The surface this nanobody covers is a mostly helical patch on a DUF2622 domain-containing protein from Erwiniaceae. The target sequence may represent just one domain of that protein.

Target sequence: MADFTVRVELHDATSQDYENLHQVMTSSGFQRSIISTEGIRYNLPEAEYDFSSESLGLESVLDKAIALVNSITNNRSIFITQSKGRMWVGLKKSA

Starting nanobody: EVQLVESGGGLVQAGGSLRLSCVASGIPVSSDAWAWYRQPPGNERDWVATIIGGRTGYADSVKGRFTVSRDNAKNTLYLQMNSLEPEDTATYYCWDVDLAIWGQGTLVTVSS

Predicted complex (target, then binder):
Amino acid sequence: MADFTVRVELHDATSQDYENLHQVMTSSGFQRSIISTEGIRYNLPEAEYDFSSESLGLESVLDKAIALVNSITNNRSIFITQSKGRMWVGLKKSA
Amino acid sequence: EVQLVESGGGLVQAGGSLRLSCVASGIPVSSDAWAWYRQPPGNERDWVATIIGGRTGYADSVKGRFTVSRDNAKNTLYLQMNSLEPEDTATYYCWDVDLAIWGQGTLVTVSS
Repeated sequence: MADFTVRVELHDATSQDYENLHQVMTSSGFQRSIISTEGIRYNLPEAEYDFSSESLGLESVLDKAIALVNSITNNRSIFITQSKGRMWVGLKKSA
Repeated sequence: EVQLVESGGGLVQAGGSLRLSCVASGIPVSSDAWAWYRQPPGNERDWVATIIGGRTGYADSVKGRFTVSRDNAKNTLYLQMNSLEPEDTATYYCWDVDLAIWGQGTLVTVSS
């Protein structure tokens, strides 16, 4: 199981563009929340996503993100990391 | 197993049109996100178009000339390519975004 953290910034975008982004990303398995080792779900920062796969590598996950984000706008930045671990402070628990 | 098969490529003169098809076979997972990519000879693969639900997006170089669409009854994705230019010469691949699988590609050659 590999874990990926994806950060997206849309340039010159409206709040509606970000809402549309969240919809397409979550529909394809990019979660706006993360689960702790204790099984508690926390909300990630805005336009940051968690994705996990047993089979996909870094380049394939980036290709997924490109296709999804580009359906909203081509004027954007995408940054992806294959994570060895995740830690946080100040994230809000999900409802 | 799911397989993607592109067809409709060929040789066409500049200004011409082609319609590419991509048929998904096997027992398909409910996929709602599809994309077309292309790889020009000797170059890297470039994103061309995405269709997800009712939303479409296009690379700037093809906007206004290419149209992506789907026929859910036939489990088929289409790329209508109009006003073709020599720079559109490439192998075109369809890609199931949700499953992250590629088709085998179909070659489009645009002559001047």

Numbering runs sequentially along each chain rather than following an antibody scheme. On the target, one helical stretch presents Asn20, Gln23, Val24, Ser27 and Ser28, and another presents Asp63, Lys64, Ala67, Leu68, Asn70, Ser71 and Ile72. Leu56 and Asn74 lie in loops. The binder meets this mix of polar and hydrophobic groups with CDR2, CDR3 and part of its framework.

All structures and outcomes here come from computation, not measurement. Each mutant is built from and compared with the best design so far, called the reference.

## Mutant 1: position 52

The CDR2 mutation isoleucine 52 to valine is predicted to strengthen binding. Isoleucine rests against target Val24, while valine keeps that contact and also meets target Leu68 and Ser71. Being one carbon smaller, it may settle more easily between the helices. This mutant becomes the reference.

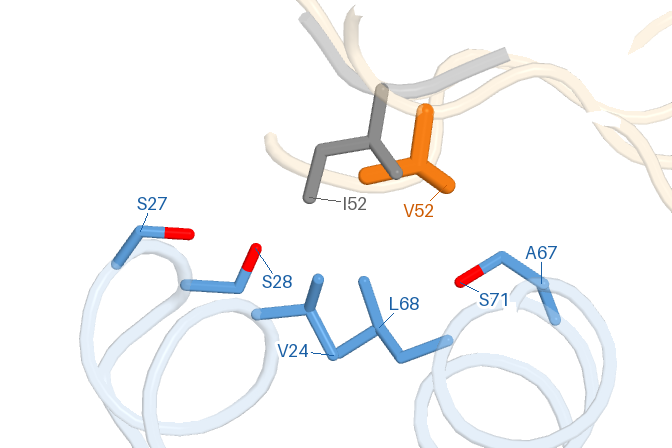
Isoleucine 52 to valine near target Val24, Leu68 and Ser71, with the old side chain in gray, the new one in orange and target residues in blue. Each close-up shows one of several predicted models, with close polar atoms joined by dashes; the description keeps to bonds found in a majority of the models.

## Mutant 2: position 57

With glycine 57 to isoleucine in CDR2, predicted affinity falls sharply. The glycine only grazes target Asn70, and the mutant cannot be placed reliably on the target. There may be no room for a branched side chain, or the backbone may need glycine's flexibility. Glycine stays.

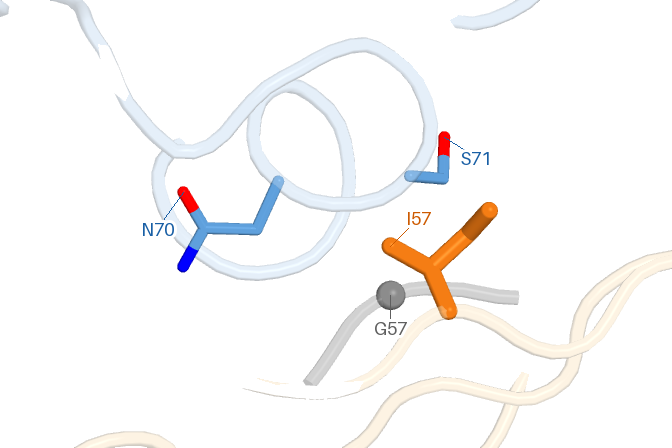
Glycine 57 to isoleucine, with target Asn70 and Ser71.

## Mutant 3: position 55

In a word, the prediction for arginine 55 to phenylalanine in CDR2 is better. Arginine hydrogen-bonds to target Asn20 and lies against it and Ile72. Phenylalanine gives up the bond but covers target Asn20, Gln23, Val24 and Ile72, suggesting that a broad hydrophobic ring suits this patch.

The gain comes despite losses elsewhere: binder Tyr37 no longer bonds to the backbone of target Asp63, binder Trp47 leaves target Ile66, and binder Ala100 loosens from target Leu56. Phe55 is carried forward.

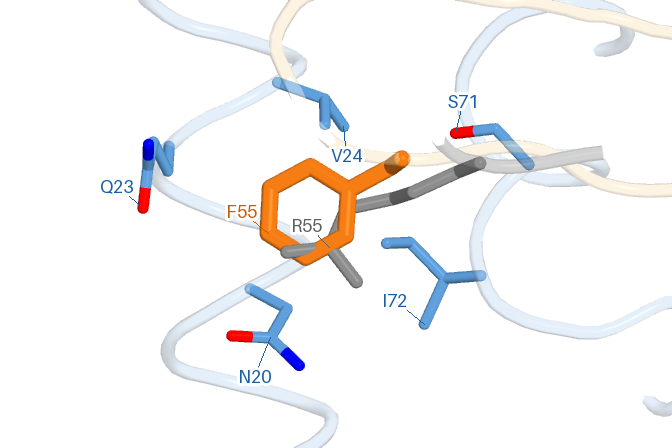
Arginine 55 to phenylalanine, with target Asn20, Gln23, Val24, Ser71 and Ile72.

## Mutant 4: position 31

For serine 31 to alanine in CDR1, the computed call is no real difference. Neither residue makes lasting contact with the target, so removing the hydroxyl costs no interaction. The reference is unchanged.

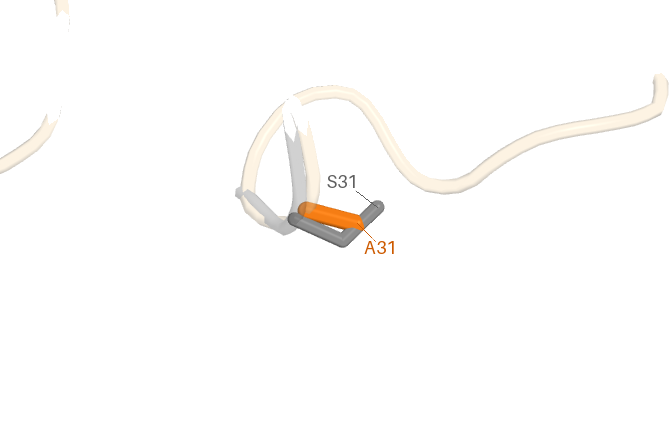
Serine 31 to alanine, with no target residue near enough to draw.

## Mutant 5: positions 31, 97 and 100

Introduced together, serine 31 to alanine in CDR1, with valine 97 to isoleucine and alanine 100 to aspartate in CDR3, are a predicted improvement. Binder position 31 remains out of contact. Ile97 keeps valine's backbone hydrogen bond to target Lys64 and its contacts with Lys64, Ala67 and Leu68. Binder Asp100 brushes target Leu56, as alanine does, and now Lys64 too.

Isoleucine may fill its hydrophobic site more fully, and aspartate may complement the lysine's charge. Since Ala31 alone is neutral, the CDR3 mutations are the likelier source, but their effects cannot be separated. All three enter the reference.

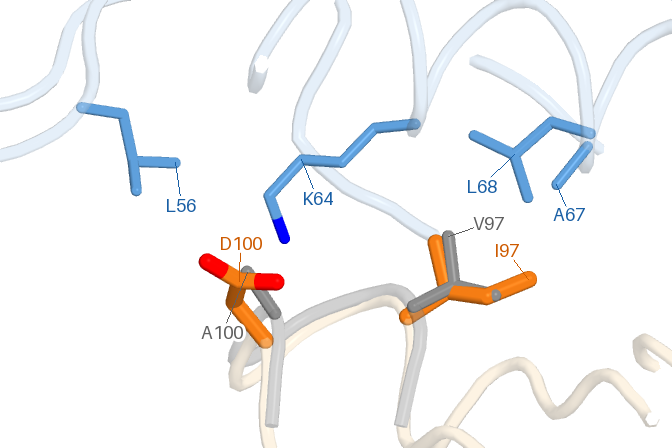
Valine 97 to isoleucine and alanine 100 to aspartate, with target Leu56, Lys64, Ala67 and Leu68.

## Mutant 6: position 34

If you mutate tryptophan 34 to leucine in CDR1, predicted binding stays about level. Neither side chain engages the target consistently. The backbone hydrogen bond from binder Asp98 to target Lys64 disappears, without evident cost. The reference keeps tryptophan.

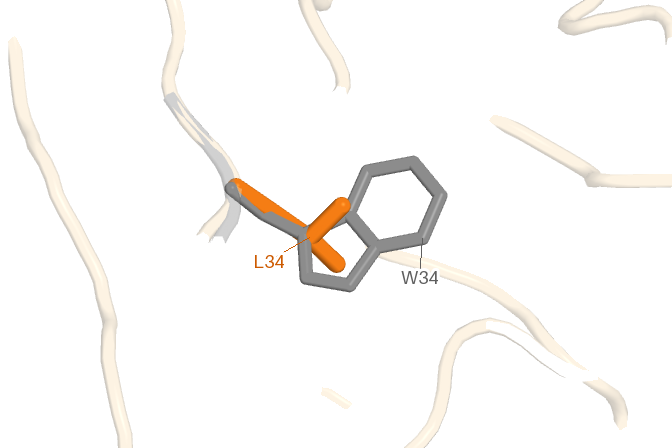
Tryptophan 34 to leucine, with no target residue within drawing range.

## Mutant 7: position 55

The CDR2 mutation phenylalanine 55 to threonine weakens modelled binding. Threonine touches target Val24 and Ser71 but loses the ring's contacts with Asn20, Gln23 and Ile72. It is probably too small to span this patch, and Phe55 is retained.

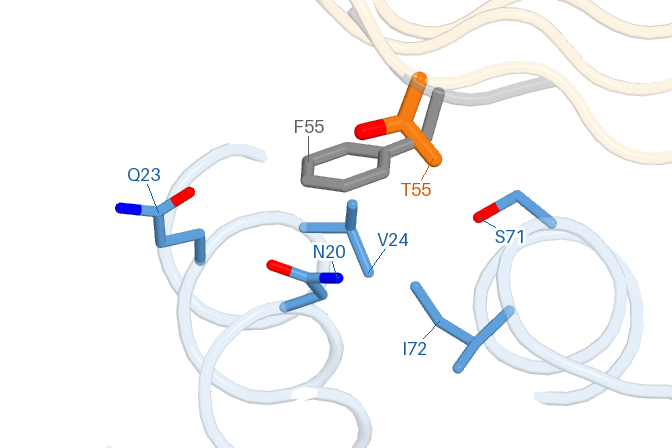
Phenylalanine 55 to threonine, with target Asn20, Gln23, Val24, Ser71 and Ile72.

## Mutant 8: positions 55, 97 and 99

After phenylalanine 55 to glutamine in CDR2, with isoleucine 97 to tyrosine and leucine 99 to glutamate in CDR3, expected affinity drops steeply. No dependable complex emerges, so the new contacts are unknown.

Glutamine removes the ring that covers target Val24 and Ile72, and tyrosine may crowd the site by target Lys64, Ala67 and Leu68. Binder Leu99 only skims target Lys64 in the reference. This mutant cannot assign the loss to any one mutation, and none is kept.

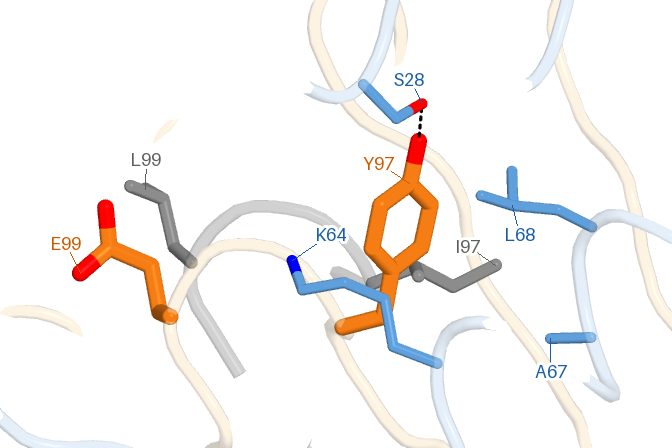
Isoleucine 97 to tyrosine and leucine 99 to glutamate, with target Ser28, Lys64, Ala67 and Leu68.

## Mutant 9: position 99

The one-word prediction for leucine 99 to lysine in CDR3 is neutral. Both residues make only glancing contact with target Lys64, probably too little for the added positive charge to matter. Leucine stays.

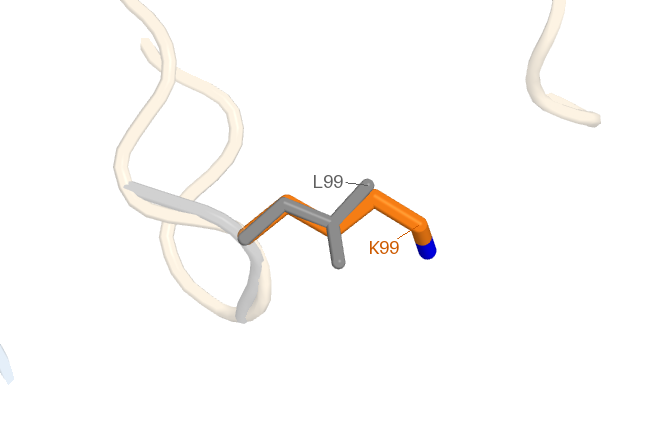
Leucine 99 to lysine, with no target residue close enough to show.

## Mutant 10: positions 55, 56 and 97

For phenylalanine 55 to asparagine and threonine 56 to tyrosine in CDR2, with isoleucine 97 to glutamine in CDR3, the computed call is much worse. The mutant has no trustworthy binding pose.

Polar amides replace the hydrophobic side chains facing target Val24 and Ile72 on one side, and Ala67 and Leu68 on the other. Tyrosine adds bulk where binder Thr56 just brushes target Ser71. Lost hydrophobic contact is a plausible cause, though no mutation is isolated. The reference stands.

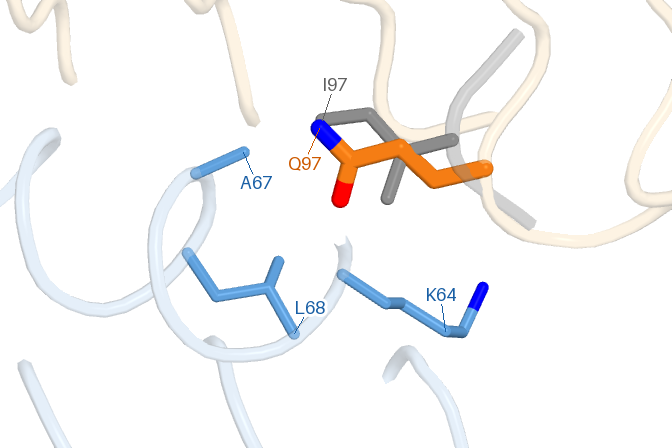
Isoleucine 97 to glutamine, with target Lys64, Ala67 and Leu68.

## Mutant 11: position 57

Introduced into CDR2, glycine 57 to proline is a major setback for predicted binding. Glycine lightly touches target Asn70 and Ser71, whereas the mutant yields no credible complex. Proline, like isoleucine, adds bulk and restricts the backbone, so either effect could explain both results. Glycine is retained.

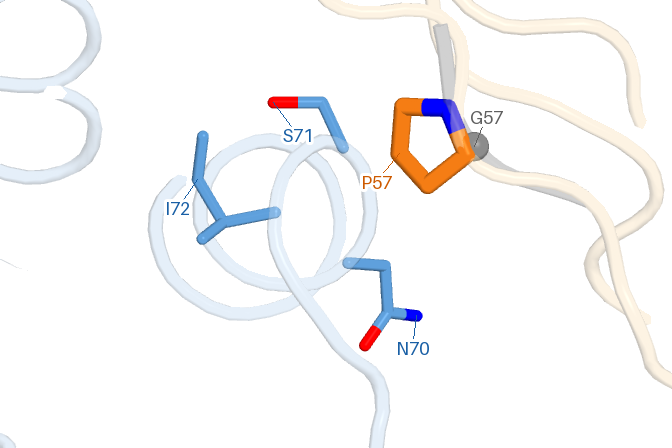
Glycine 57 to proline, laid onto the earlier design's pose, with target Asn70, Ser71 and Ile72.

## Mutant 12: position 52

If you mutate valine 52 to leucine in CDR2, predicted binding goes far down. Both contact target Val24 in this comparison, so the contacts do not explain the drop. Valine outperforms both isoleucine and leucine, which suggests limited room at this site. Val52 stays.

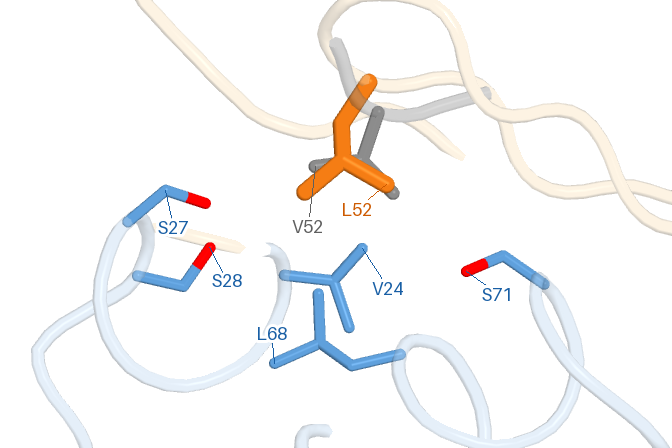
Valine 52 to leucine, with target Val24, Ser27, Ser28, Leu68 and Ser71.

## Mutant 13: position 50

The CDR2 mutation threonine 50 to alanine is expected to weaken binding. Threonine hydrogen-bonds to the backbone of target Ala67 and sits against Ala67 and Ser71. Alanine has no hydroxyl and keeps only the Ser71 contact. Binder Val52 gains contact with target Ser71, but this apparently does not compensate. The mutation is dropped.

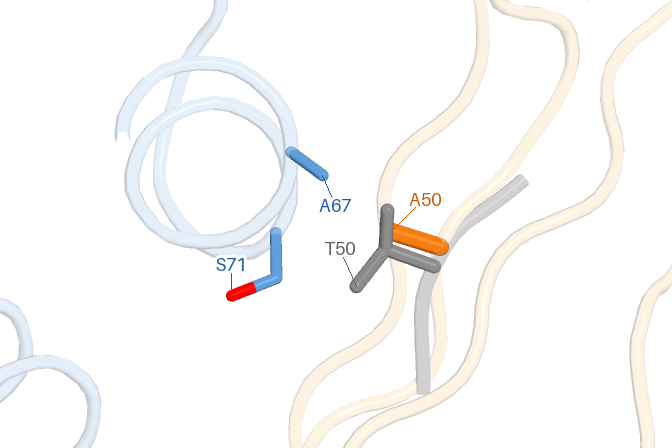
Threonine 50 to alanine, with target Ala67 and Ser71.

## Mutant 14: position 98

With aspartate 98 to serine in CDR3, computed affinity decreases. The backbone hydrogen bond to target Lys64 survives, but aspartate's hydrogen bond and contact with target Ser28 are lost. Serine is probably too short to reach, and it also lacks aspartate's negative charge. Asp98 is kept.

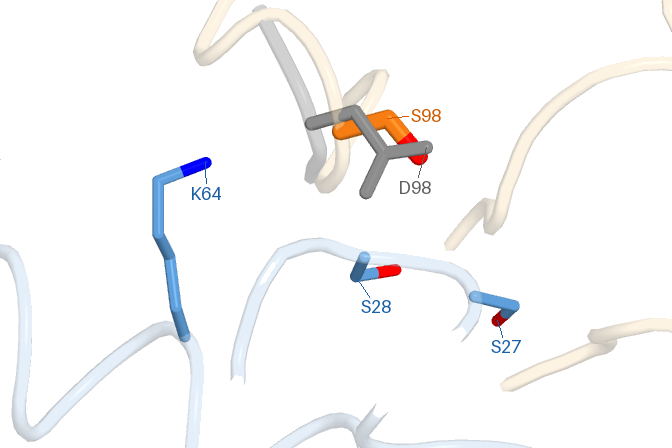
Aspartate 98 to serine, with target Ser27, Ser28 and Lys64.

## Mutant 15: position 50

Summed up briefly, the prediction for threonine 50 to glutamate in CDR2 is far worse. Threonine fits against target Ala67 and Ser71, while the mutant finds no reliable placement. Glutamate probably forces a long, charged group against the helix, and like alanine it lacks the hydroxyl that bonds to the Ala67 backbone. Thr50 remains.

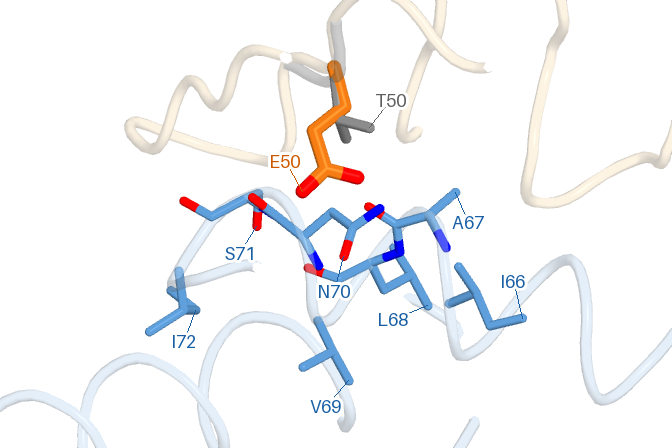
Threonine 50 to glutamate, laid onto the earlier design's pose, with target Ile66 through Ile72.

## Mutant 16: position 99

For leucine 99 to glutamate in CDR3, the modelled call is essentially no difference. Glutamate, like leucine, only skims target Lys64. With either charge tolerated here, the loss in mutant 8 more likely arises from binder position 55, 97 or both. The reference is unchanged.

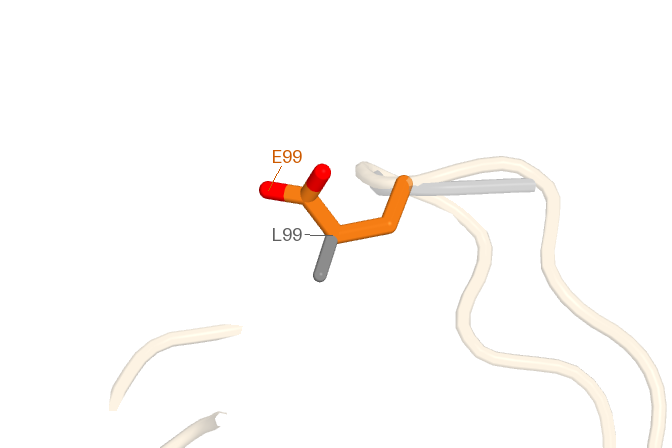
Leucine 99 to glutamate, with no target residue near enough to appear.

## What this target wants

The best design overall is mutant 5, which carries Ala31, Val52, Phe55, Ile97 and Asp100 as its changes from the start. It is predicted to bind far better than the starting nanobody, and its interface is modelled with confidence.

Final nanobody: EVQLVESGGGLVQAGGSLRLSCVASGIPVSADAWAWYRQPPGNERDWVATIVGGFTGYADSVKGRFTVSRDNAKNTLYLQMNSLEPEDTATYYCWDIDLDIWGQGTLVTVSS

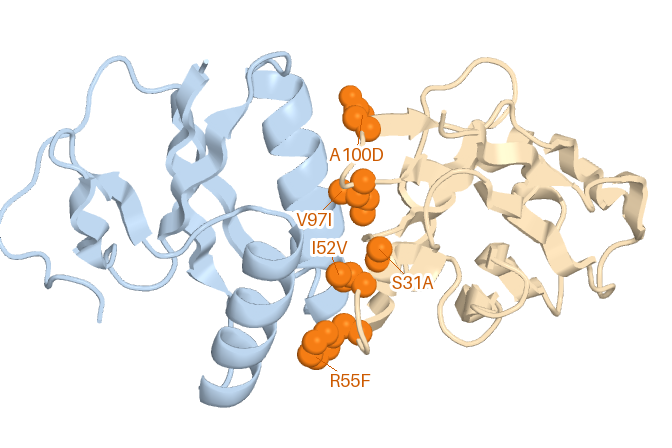
The whole final complex, with the target in pale blue, the binder in pale orange and side chains that differ from the start as orange spheres.

In the binder's CDR2, the predictions favor a broad hydrophobic ring at 55 across target Asn20, Gln23, Val24 and Ile72, and a compact valine at 52 against target Val24. They also favor threonine at 50, bonded to the target's Ala67 backbone, and glycine at 57.

In CDR3, they favor aspartate at 98 to reach target Ser28, with the backbones of binder residues 97 and 98 bonded to target Lys64. A branched aliphatic side chain at 97 appears to suit target Ala67 and Leu68, although Ile97, like Asp100, is tested only in combination. Binder Trp95 against target Asp63 and Lys64, and binder Trp47 against target Asn70, complete the interface but are never varied.

Binder positions 31, 34 and 99 tolerate the substitutions tried, with no predicted gain on their own. The predictions argue against enlarging 52, replacing glycine 57, putting alanine or glutamate at 50, shortening 98, or trading the ring at 55 for a small polar side chain.